The target is the preprotein translocase subunit SecB from Hydrogenothermaceae.

Target sequence: MKAKFSQLQLKDIQIKKIILEENLQGQNRFNINIDFDPVLIETEKGKFDGLLVKIKINDRARNVKLKVSTEILALFEFSKDLNEEKKARMLLYNGLSIIYGFLRGMIFQKCSYLPPKDRIIPSINLADLIEKTIESRINKIE

Starting minibinder sequence: MSSKEKEVQKLKEAKNEVIAEIDKKYAGKEDSKKYKRLEKLYNYVAKKVEEAAENLPEVSVADYVFLGMFVEGLEELFKKYQ

Structure prediction before any mutation:
């Protein structure tokens, strides 16, 4: 089966910050916190729609096998045939999925001293994350 | 009407509809804490949507995402108070 390309394409991905700590003696658990912001970034090649995503795994926990604190900027390009509602939905749902998948793959490769069971980051419910983010933003407007 | 104009107009209509429902529900109750919070929020949302409608060429996908989140958030807060 020939794969059809998505109308959303990742054009660039930058790790702005990464702190990664391994402790073989720690407990294997995951407390995952994610904050994201849709952004417009001007580059030499033009303006790109993107996501700035901050991901913390076990950031304040003690005695855990894995801690991650990272900030990732991803830039995307849309096909011309999309309306703004579809672009917005794809940026949030597909864009976050791409960034989270990139992080999961990167952690799996970089944490070579941990057995696979301790470095496979859980999947997340993106719809729940987006809903909670909306609620948080609204509460801050007061 | 361009795609961007059409989408921003949809947000404007959605915002207007929920504001009308809020004002109808809270008629005679305008001094309640719940209404005051809803009113503060919907005034903020109305301002942002009108600014986008007046500056359409400069409205990005990111801007549209934030506008949509605020309109949806207003709707959800109203539901929560019921």
């Amino acid at each position: 089966m020939k794969a059809k390309f998505s109308q959303l394409q990742l054009k660039d991905i930058q790790i702005k910050k990464i702190i990664l700590e391994e402790n073989l003696q720690g407990q294997n658990r995951f407390n995952i916190n994610i904050d994201f912001d849709p952004v417009l970034i001007e580059t030499e090649k033009g303006k790109f729609d993107g996501l700035l995503v901050k991901i913390k795994i076990n950031d304040r926990a003690r005695n855990v096998k894995l801690k991650v604190s990272t900030e990732i900027l991803a830039l995307f390009e849309f096909s011309k045939d999309l309306n703004e509602e579809k672009k917005a939905r794809m940026l949030l749902y597909n864009g976050l999925s791409i960034i989270y998948g990139f992080l999961r793959g990167m952690i799996f490769q970089k944490c070579s001293y941990l057995p696979p069971k301790d470095r496979i980051i859980p999947s997340i419910n993106l719809a729940d994350l987006i809903e909670k983010t909306i609620e948080s933003r609204i509460n801050k407007i007061e | 009407m361009s795609s961007k104009e059409k989408e921003v107009q949809k947000l404007k209509e959605a915002k207007n509809e929920v504001i009308a429902e809020i004002d109808k529900k809270y008629a005679g109750k305008e001094d309640s804490k719940k209404y005051k919070r809803l009113e503060k929020l919907y005034n903020y949302v109305a301002k942002k949507v009108e600014e986008a409608a007046e500056n359409l060429p400069e409205v990005s996908v990111a801007d549209y995402v934030f506008l949509g989140m605020f309109v949806e958030g207003l709707e959800e807060l109203f539901k929560k108070y019921q």

Every structure and outcome here is a computed prediction, and none has been checked by experiment.

What happens when E76K reverses a charge on the binder's third helix?

Result: Predicted binding is improved. The glutamate has no steady partner on the target, whereas the lysine forms a salt bridge with target E131, and this pairing of opposite charges probably explains the gain. Binder M69 also picks up target F36 and L92, while binder F70 loses target I138. This candidate becomes the current lead.

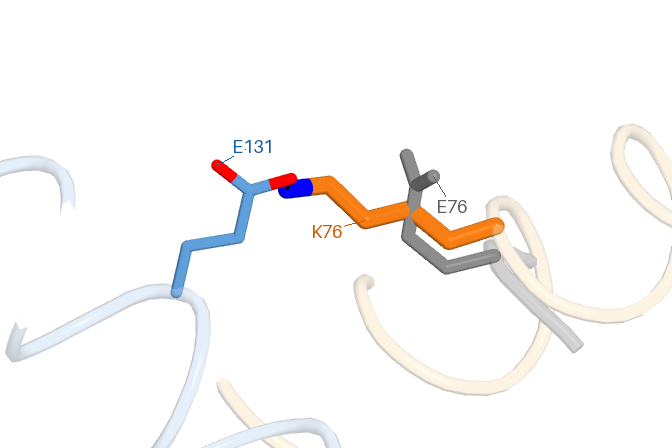
E76K beside target E131, with the old side chain in gray, the new one in orange and the target residue in blue. Each close-up shows one of several predicted models, with close polar atoms joined by dashes; only those that persist from model to model count as bonds in the text.

What about E7F, which puts an aromatic ring in place of an acid on the binder's first helix?

Result: The change is predicted to be neutral. The glutamate touches target N83 and E84 and lies near the like charge of E85, while the phenylalanine rests against E84 and E85. Binder S3 gains a hydrogen bond and K10 a salt bridge, but binder L41 and Y64 lose contacts, so the effects may cancel. The current lead stays.

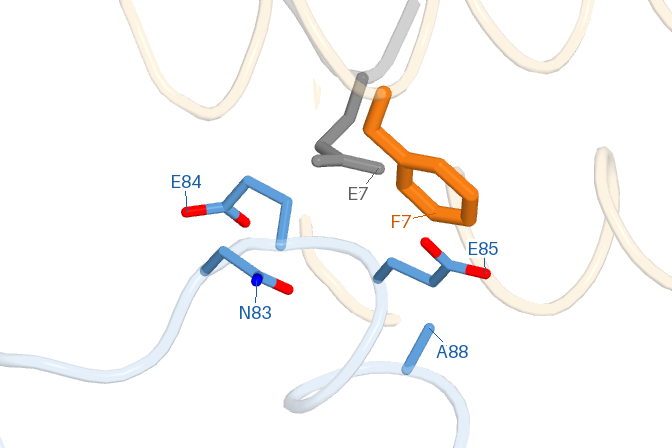
E7F with target N83, E84, E85 and A88.

On the binder's second helix, L41V shortens a hydrophobic side chain. How much does that matter?

Result: It brings a large predicted gain. In the current lead the leucine lies against target I141, and the valine meets I138 instead. A compact, branched side chain may fit this nonpolar spot better, though the exchange of partners hardly explains so large an effect. V41 is carried forward.

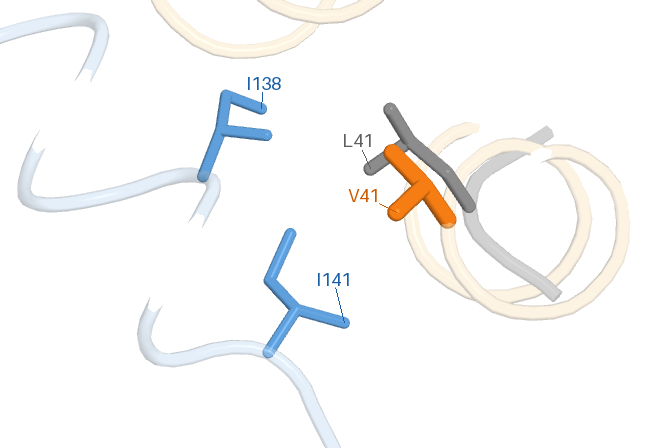
L41V with target I138 and I141.

One turn along the same helix, how does Y44K fare?

Result: Predicted binding is sharply reduced. The tyrosine leans on target I141. The lysine touches I141 and E142 and hydrogen bonds to their backbones, but binder R37 trades its bonds to the backbone of target I138 and I141 for one to N139. A flexible, positive side chain may disturb that arginine's grip, so new hydrogen bonds need not mean a better interface. Y44 stays.

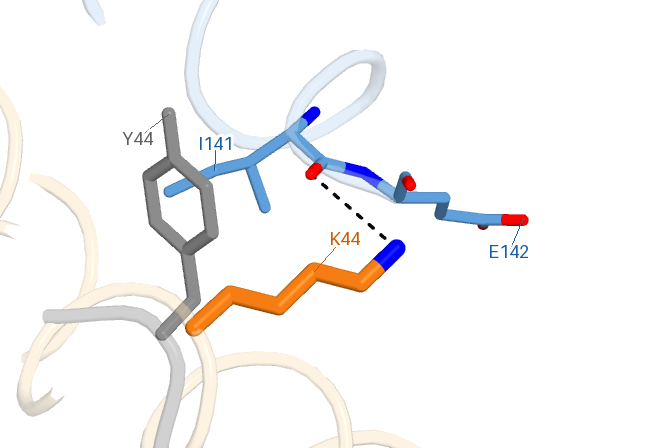
Y44K with target I141 and E142.

Suppose F66N replaces a ring on the binder's third helix with a small amide. What follows?

Result: This is expected to help. The phenylalanine touches target P38 and R137, while the asparagine keeps P38 and hydrogen bonds to R137, suggesting that a polar group suits this spot. Binder A62 also gains a backbone hydrogen bond to target D49, and binder M69 reaches target T133 and R137. The candidate becomes the current lead.

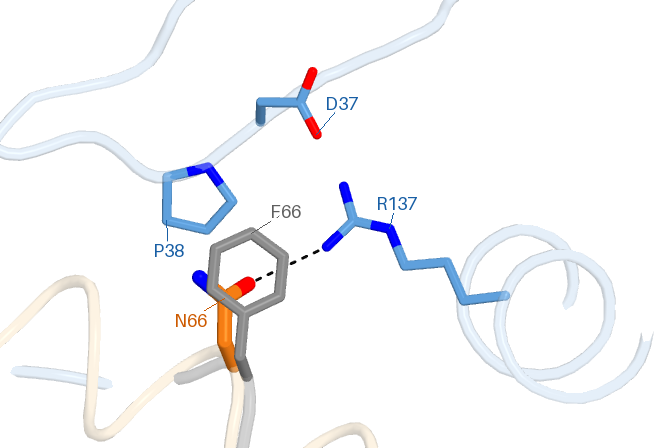
F66N with target D37, P38 and R137.

What if K4M on the binder's first helix comes together with M69S on the third?

Result: The pair is predicted to weaken binding and is set aside. Either residue at binder position 4 touches target E84. At position 69, methionine spans target F36, T133, I134 and R137, whereas serine reaches only I134. Binder Y64 also loses target E84. The lost packing at 69 is a plausible cause, but this candidate does not separate the two changes.

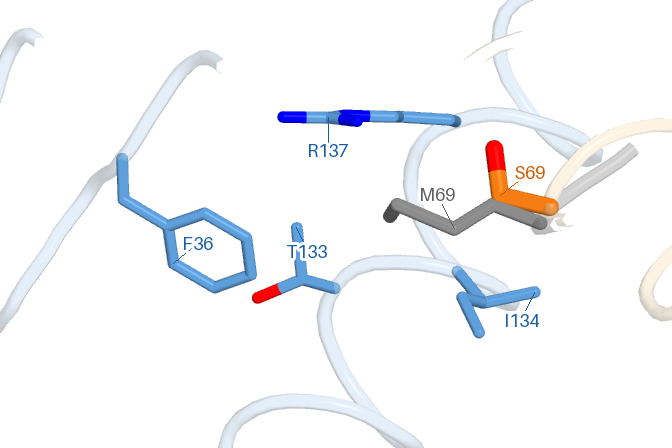
M69S with target F36, T133, I134 and R137.

Near the start of the binder, S3N exchanges one polar side chain for another. What is the effect?

Result: Predicted binding is essentially unchanged. The serine only grazes target N83 and E84, and the asparagine settles more firmly against N83. Closer contact between polar groups may offer little over their contact with water. The current lead keeps S3.

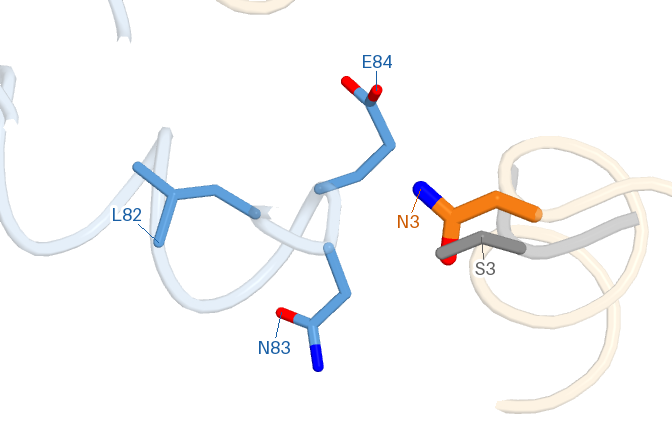
S3N with target L82, N83 and E84.

Back on the binder's second helix, what does Y44T do?

Result: This change is predicted to be neutral, and Y44 stays. Threonine touches target I141 as tyrosine does, binder V41 gains a contact with that same residue, and binder K4 loses target E84. The ring itself therefore seems dispensable, which suggests that the trouble with lysine here lies in its charge or flexibility.

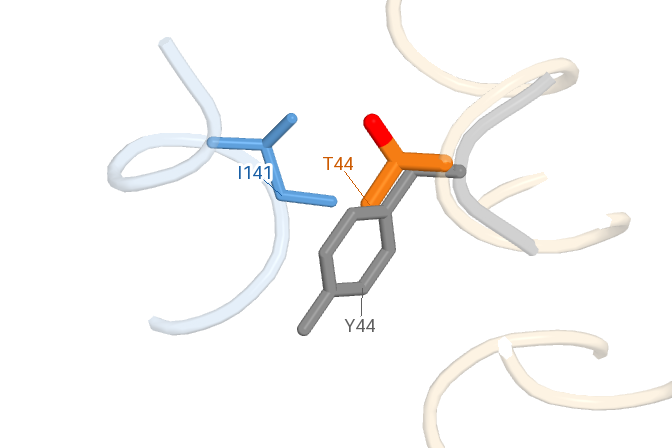
Y44T with target I141.

G68I adds a side chain where the binder's third helix has none. How does the interface respond?

Result: The change is predicted to strengthen binding. Glycine makes no lasting contact, while isoleucine lies against target E85 and R89, plausibly using the nonpolar stretches of these charged residues. Replacing glycine may also steady the helix. Binder E72 leaves target I134 for a salt bridge with R89, and binder V65 and M69 gain target L91 and L92 respectively, although the hydrogen bond from binder N66 to target R137 is lost. I68 joins the current lead.

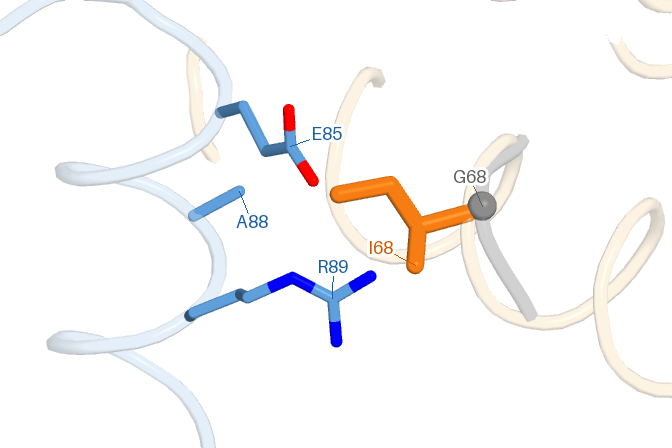
G68I with target E85, A88 and R89.

What should we expect from K40R on the binder's second helix combined with L74W on the third?

Result: Together they give a large predicted loss. The lysine only brushes target I141 and E142, and the arginine forms a salt bridge with E142. Binder position 74 scarcely reaches target I138 with either side chain. Meanwhile binder R37 gives up its bonds to the backbone of target I138, N139 and I141 for a different bond to N139. This echoes Y44K and may explain the loss, but neither change can be singled out. Both are dropped.

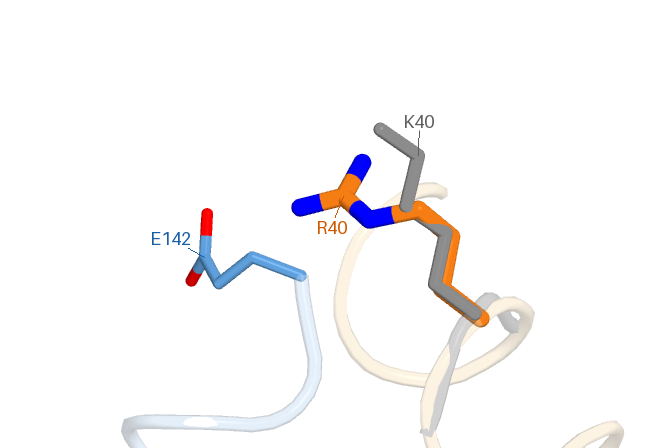
K40R with target E142.

How does M69W, which puts the largest side chain in the middle of the binder's third helix, compare with the current lead?

Result: It is predicted to be strongly deleterious. Tryptophan keeps the methionine's contacts with target F36, L92, I134 and R137 and adds P38 and T133. However, binder V61 and A62 lose their backbone hydrogen bonds to target D49, and V61 loses target A88. The rigid ring may lever the start of the helix out of place. M69 stays.

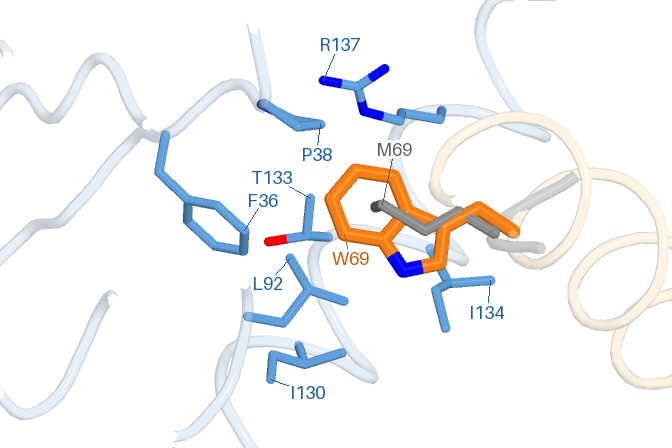
M69W with target F36, P38, L92, I130, T133, I134 and R137.

And E72F, one turn farther along that helix?

Result: The change is expected to hurt. The glutamate's salt bridge with target R89 gives way to a contact between the ring and target I134. Binder N66 regains its bond to target R137, but binder V65, I68 and M69 lose target L91, R89 and L92 respectively. The salt bridge may help hold this whole stretch against the target. The current lead keeps E72.

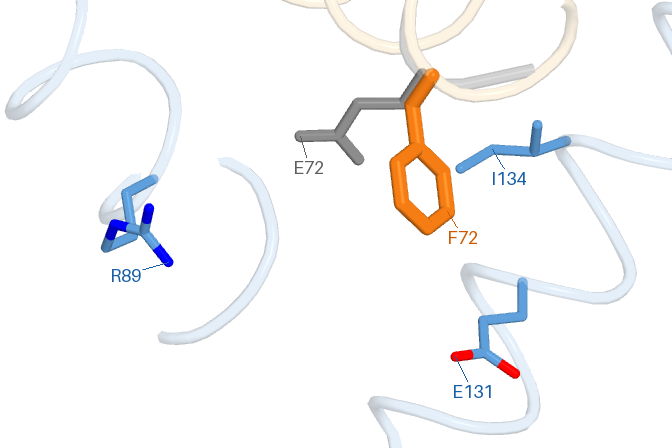
E72F with target R89, E131 and I134.

What happens when E7F returns, now paired with Y64I on the binder's third helix?

Result: The combination is predicted to be beneficial. Phenylalanine rests on target E85, where glutamate brings a like charge close. Isoleucine keeps the tyrosine's contacts with target E84 and A88 but leaves E85. Binder S3 gains target N83 and a bond to the E84 backbone, while binder M69 loses target L92. E7F alone is neutral in an earlier lead, so the gain may come from Y64I or from the way the two share this surface. Both are carried forward.

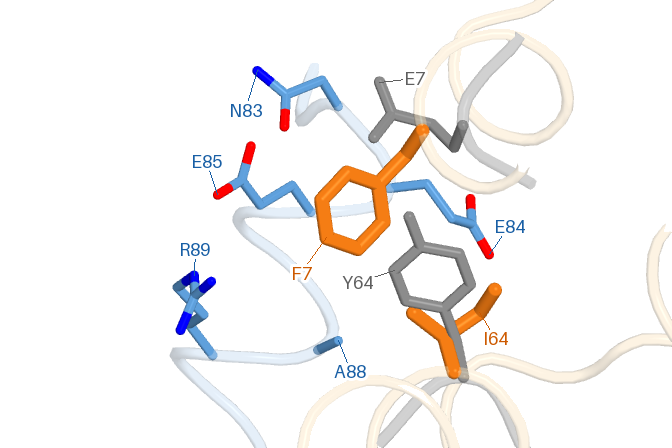
Y64I and E7F with target N83, E84, E85, A88 and R89.

Toward the end of the binder's third helix, L77E swaps a hydrophobic residue for an acid. What does that do?

Result: Predicted binding stays about the same. Both side chains touch target I138, so the glutamate's carbon stem may be enough for this contact. Binder M69 gains target T133, and binder R37 loses its bond to the backbone of target N139. L77 is retained.

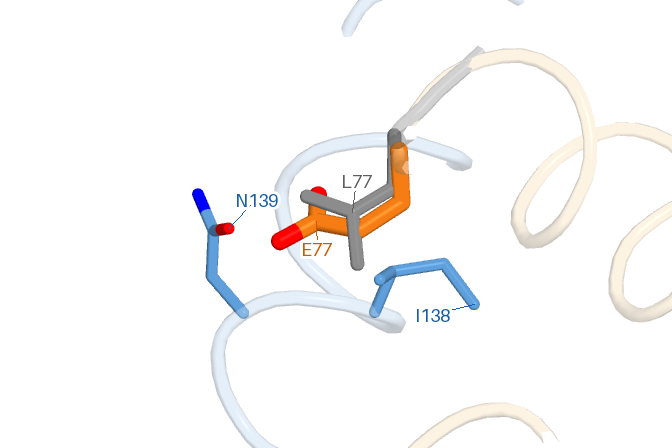
L77E with target I138 and N139.

At the other end of that helix, how does V61H fare?

Result: There is a predicted loss. Valine nestles among target D49, F78, K87, A88 and L91, with its backbone bonded to D49. Histidine adds a hydrogen bond to target E84 but loses A88 and L91, and neither it nor binder A62 keeps the backbone bond to target D49. The larger, polar ring probably sits poorly in this pocket. V61 stays.

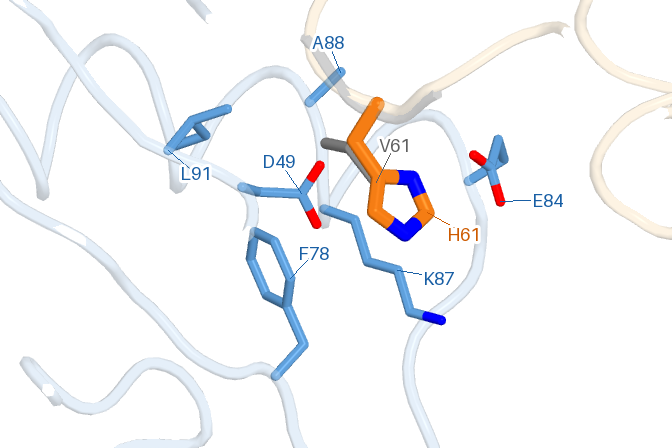
V61H with target D49, F78, E84, K87, A88 and L91.

What about K4Y on the binder's first helix together with V65I on the third?

Result: The pair is predicted to weaken binding greatly. The direct partners stay the same: target E84 for position 4, and target P38, A88, L91 and L92 for position 65. Yet binder S3 loses its hold on target N83 and E84, and binder V61 loses its backbone bond to target D49. Extra bulk at either site could shift the binder, and we cannot tell which is responsible. Neither change is kept.

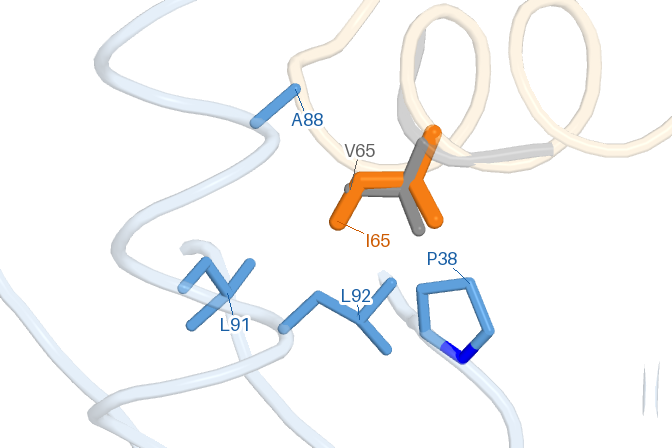
V65I with target P38, A88, L91 and L92.

What does K40N do, with a short amide replacing lysine on the binder's second helix?

Result: It is expected neither to help nor to hurt. The lysine makes only glancing contact with target E142, and the asparagine hydrogen bonds to that residue's backbone. A bond to the possibly mobile end of the target chain may be worth little. The current lead stands.

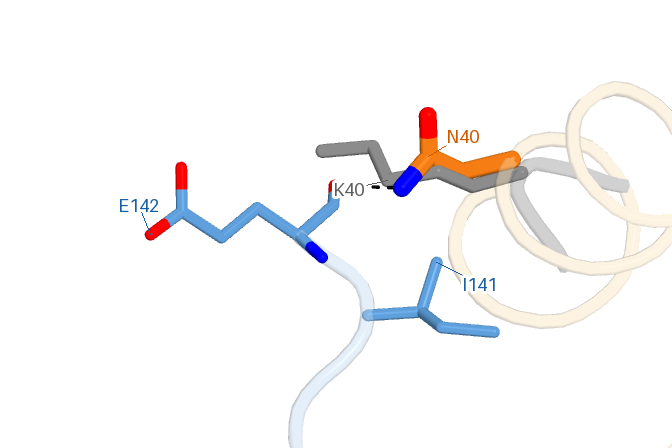
K40N with target I141 and E142.

The best design overall carries E7F, L41V, Y64I, F66N, G68I and E76K. Its predicted binding is greatly improved over the start, and its interface is modelled with confidence.

Final sequence: MSSKEKFVQKLKEAKNEVIAEIDKKYAGKEDSKKYKRLEKVYNYVAKKVEEAAENLPEVSVADIVNLIMFVEGLEKLFKKYQ

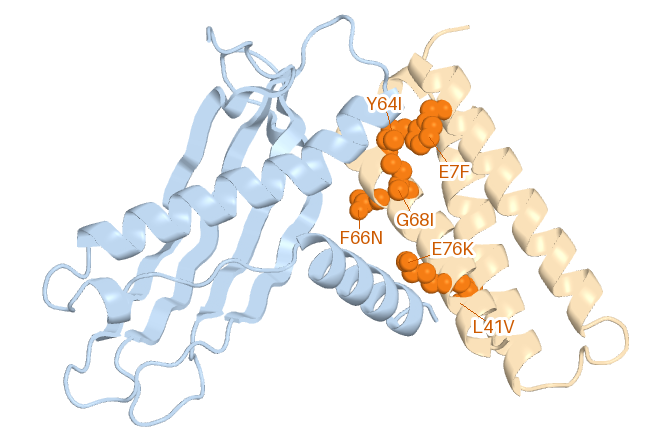
The whole final complex, with the target in pale blue, the binder in pale orange and the side chains that differ from the start as orange spheres.

So what does this target want from a binder? The predictions favor a third helix with closely fitted, moderately sized hydrophobic side chains. Binder V61 and V65 meet the surface around target A88 and L91, the backbones of binder V61 and A62 bond to target D49, and the flexible binder M69 reaches target F36 and I134. Beside this core, they favor isoleucine at binder position 68, a small polar residue at 66, and F7 together with I64. Complementary charges complete the face, with binder E72 opposite target R89 and binder K76 opposite target E131.

On the second helix, the predictions favor a compact V41 against target I138, an uncharged residue at binder position 44 against target I141, and an R37 free to bond to the target's backbone. The single changes tried at binder positions 3, 40 and 77 make little difference.

The predictions disfavor histidine at binder position 61, tryptophan at 69, lysine at 44 and phenylalanine at 72, as well as the pairs K4M with M69S, K40R with L74W, and K4Y with V65I. The largest predicted losses all coincide with broken backbone hydrogen bonds, around either binder R37 or target D49, so an added contact is most promising when it leaves those bonds intact.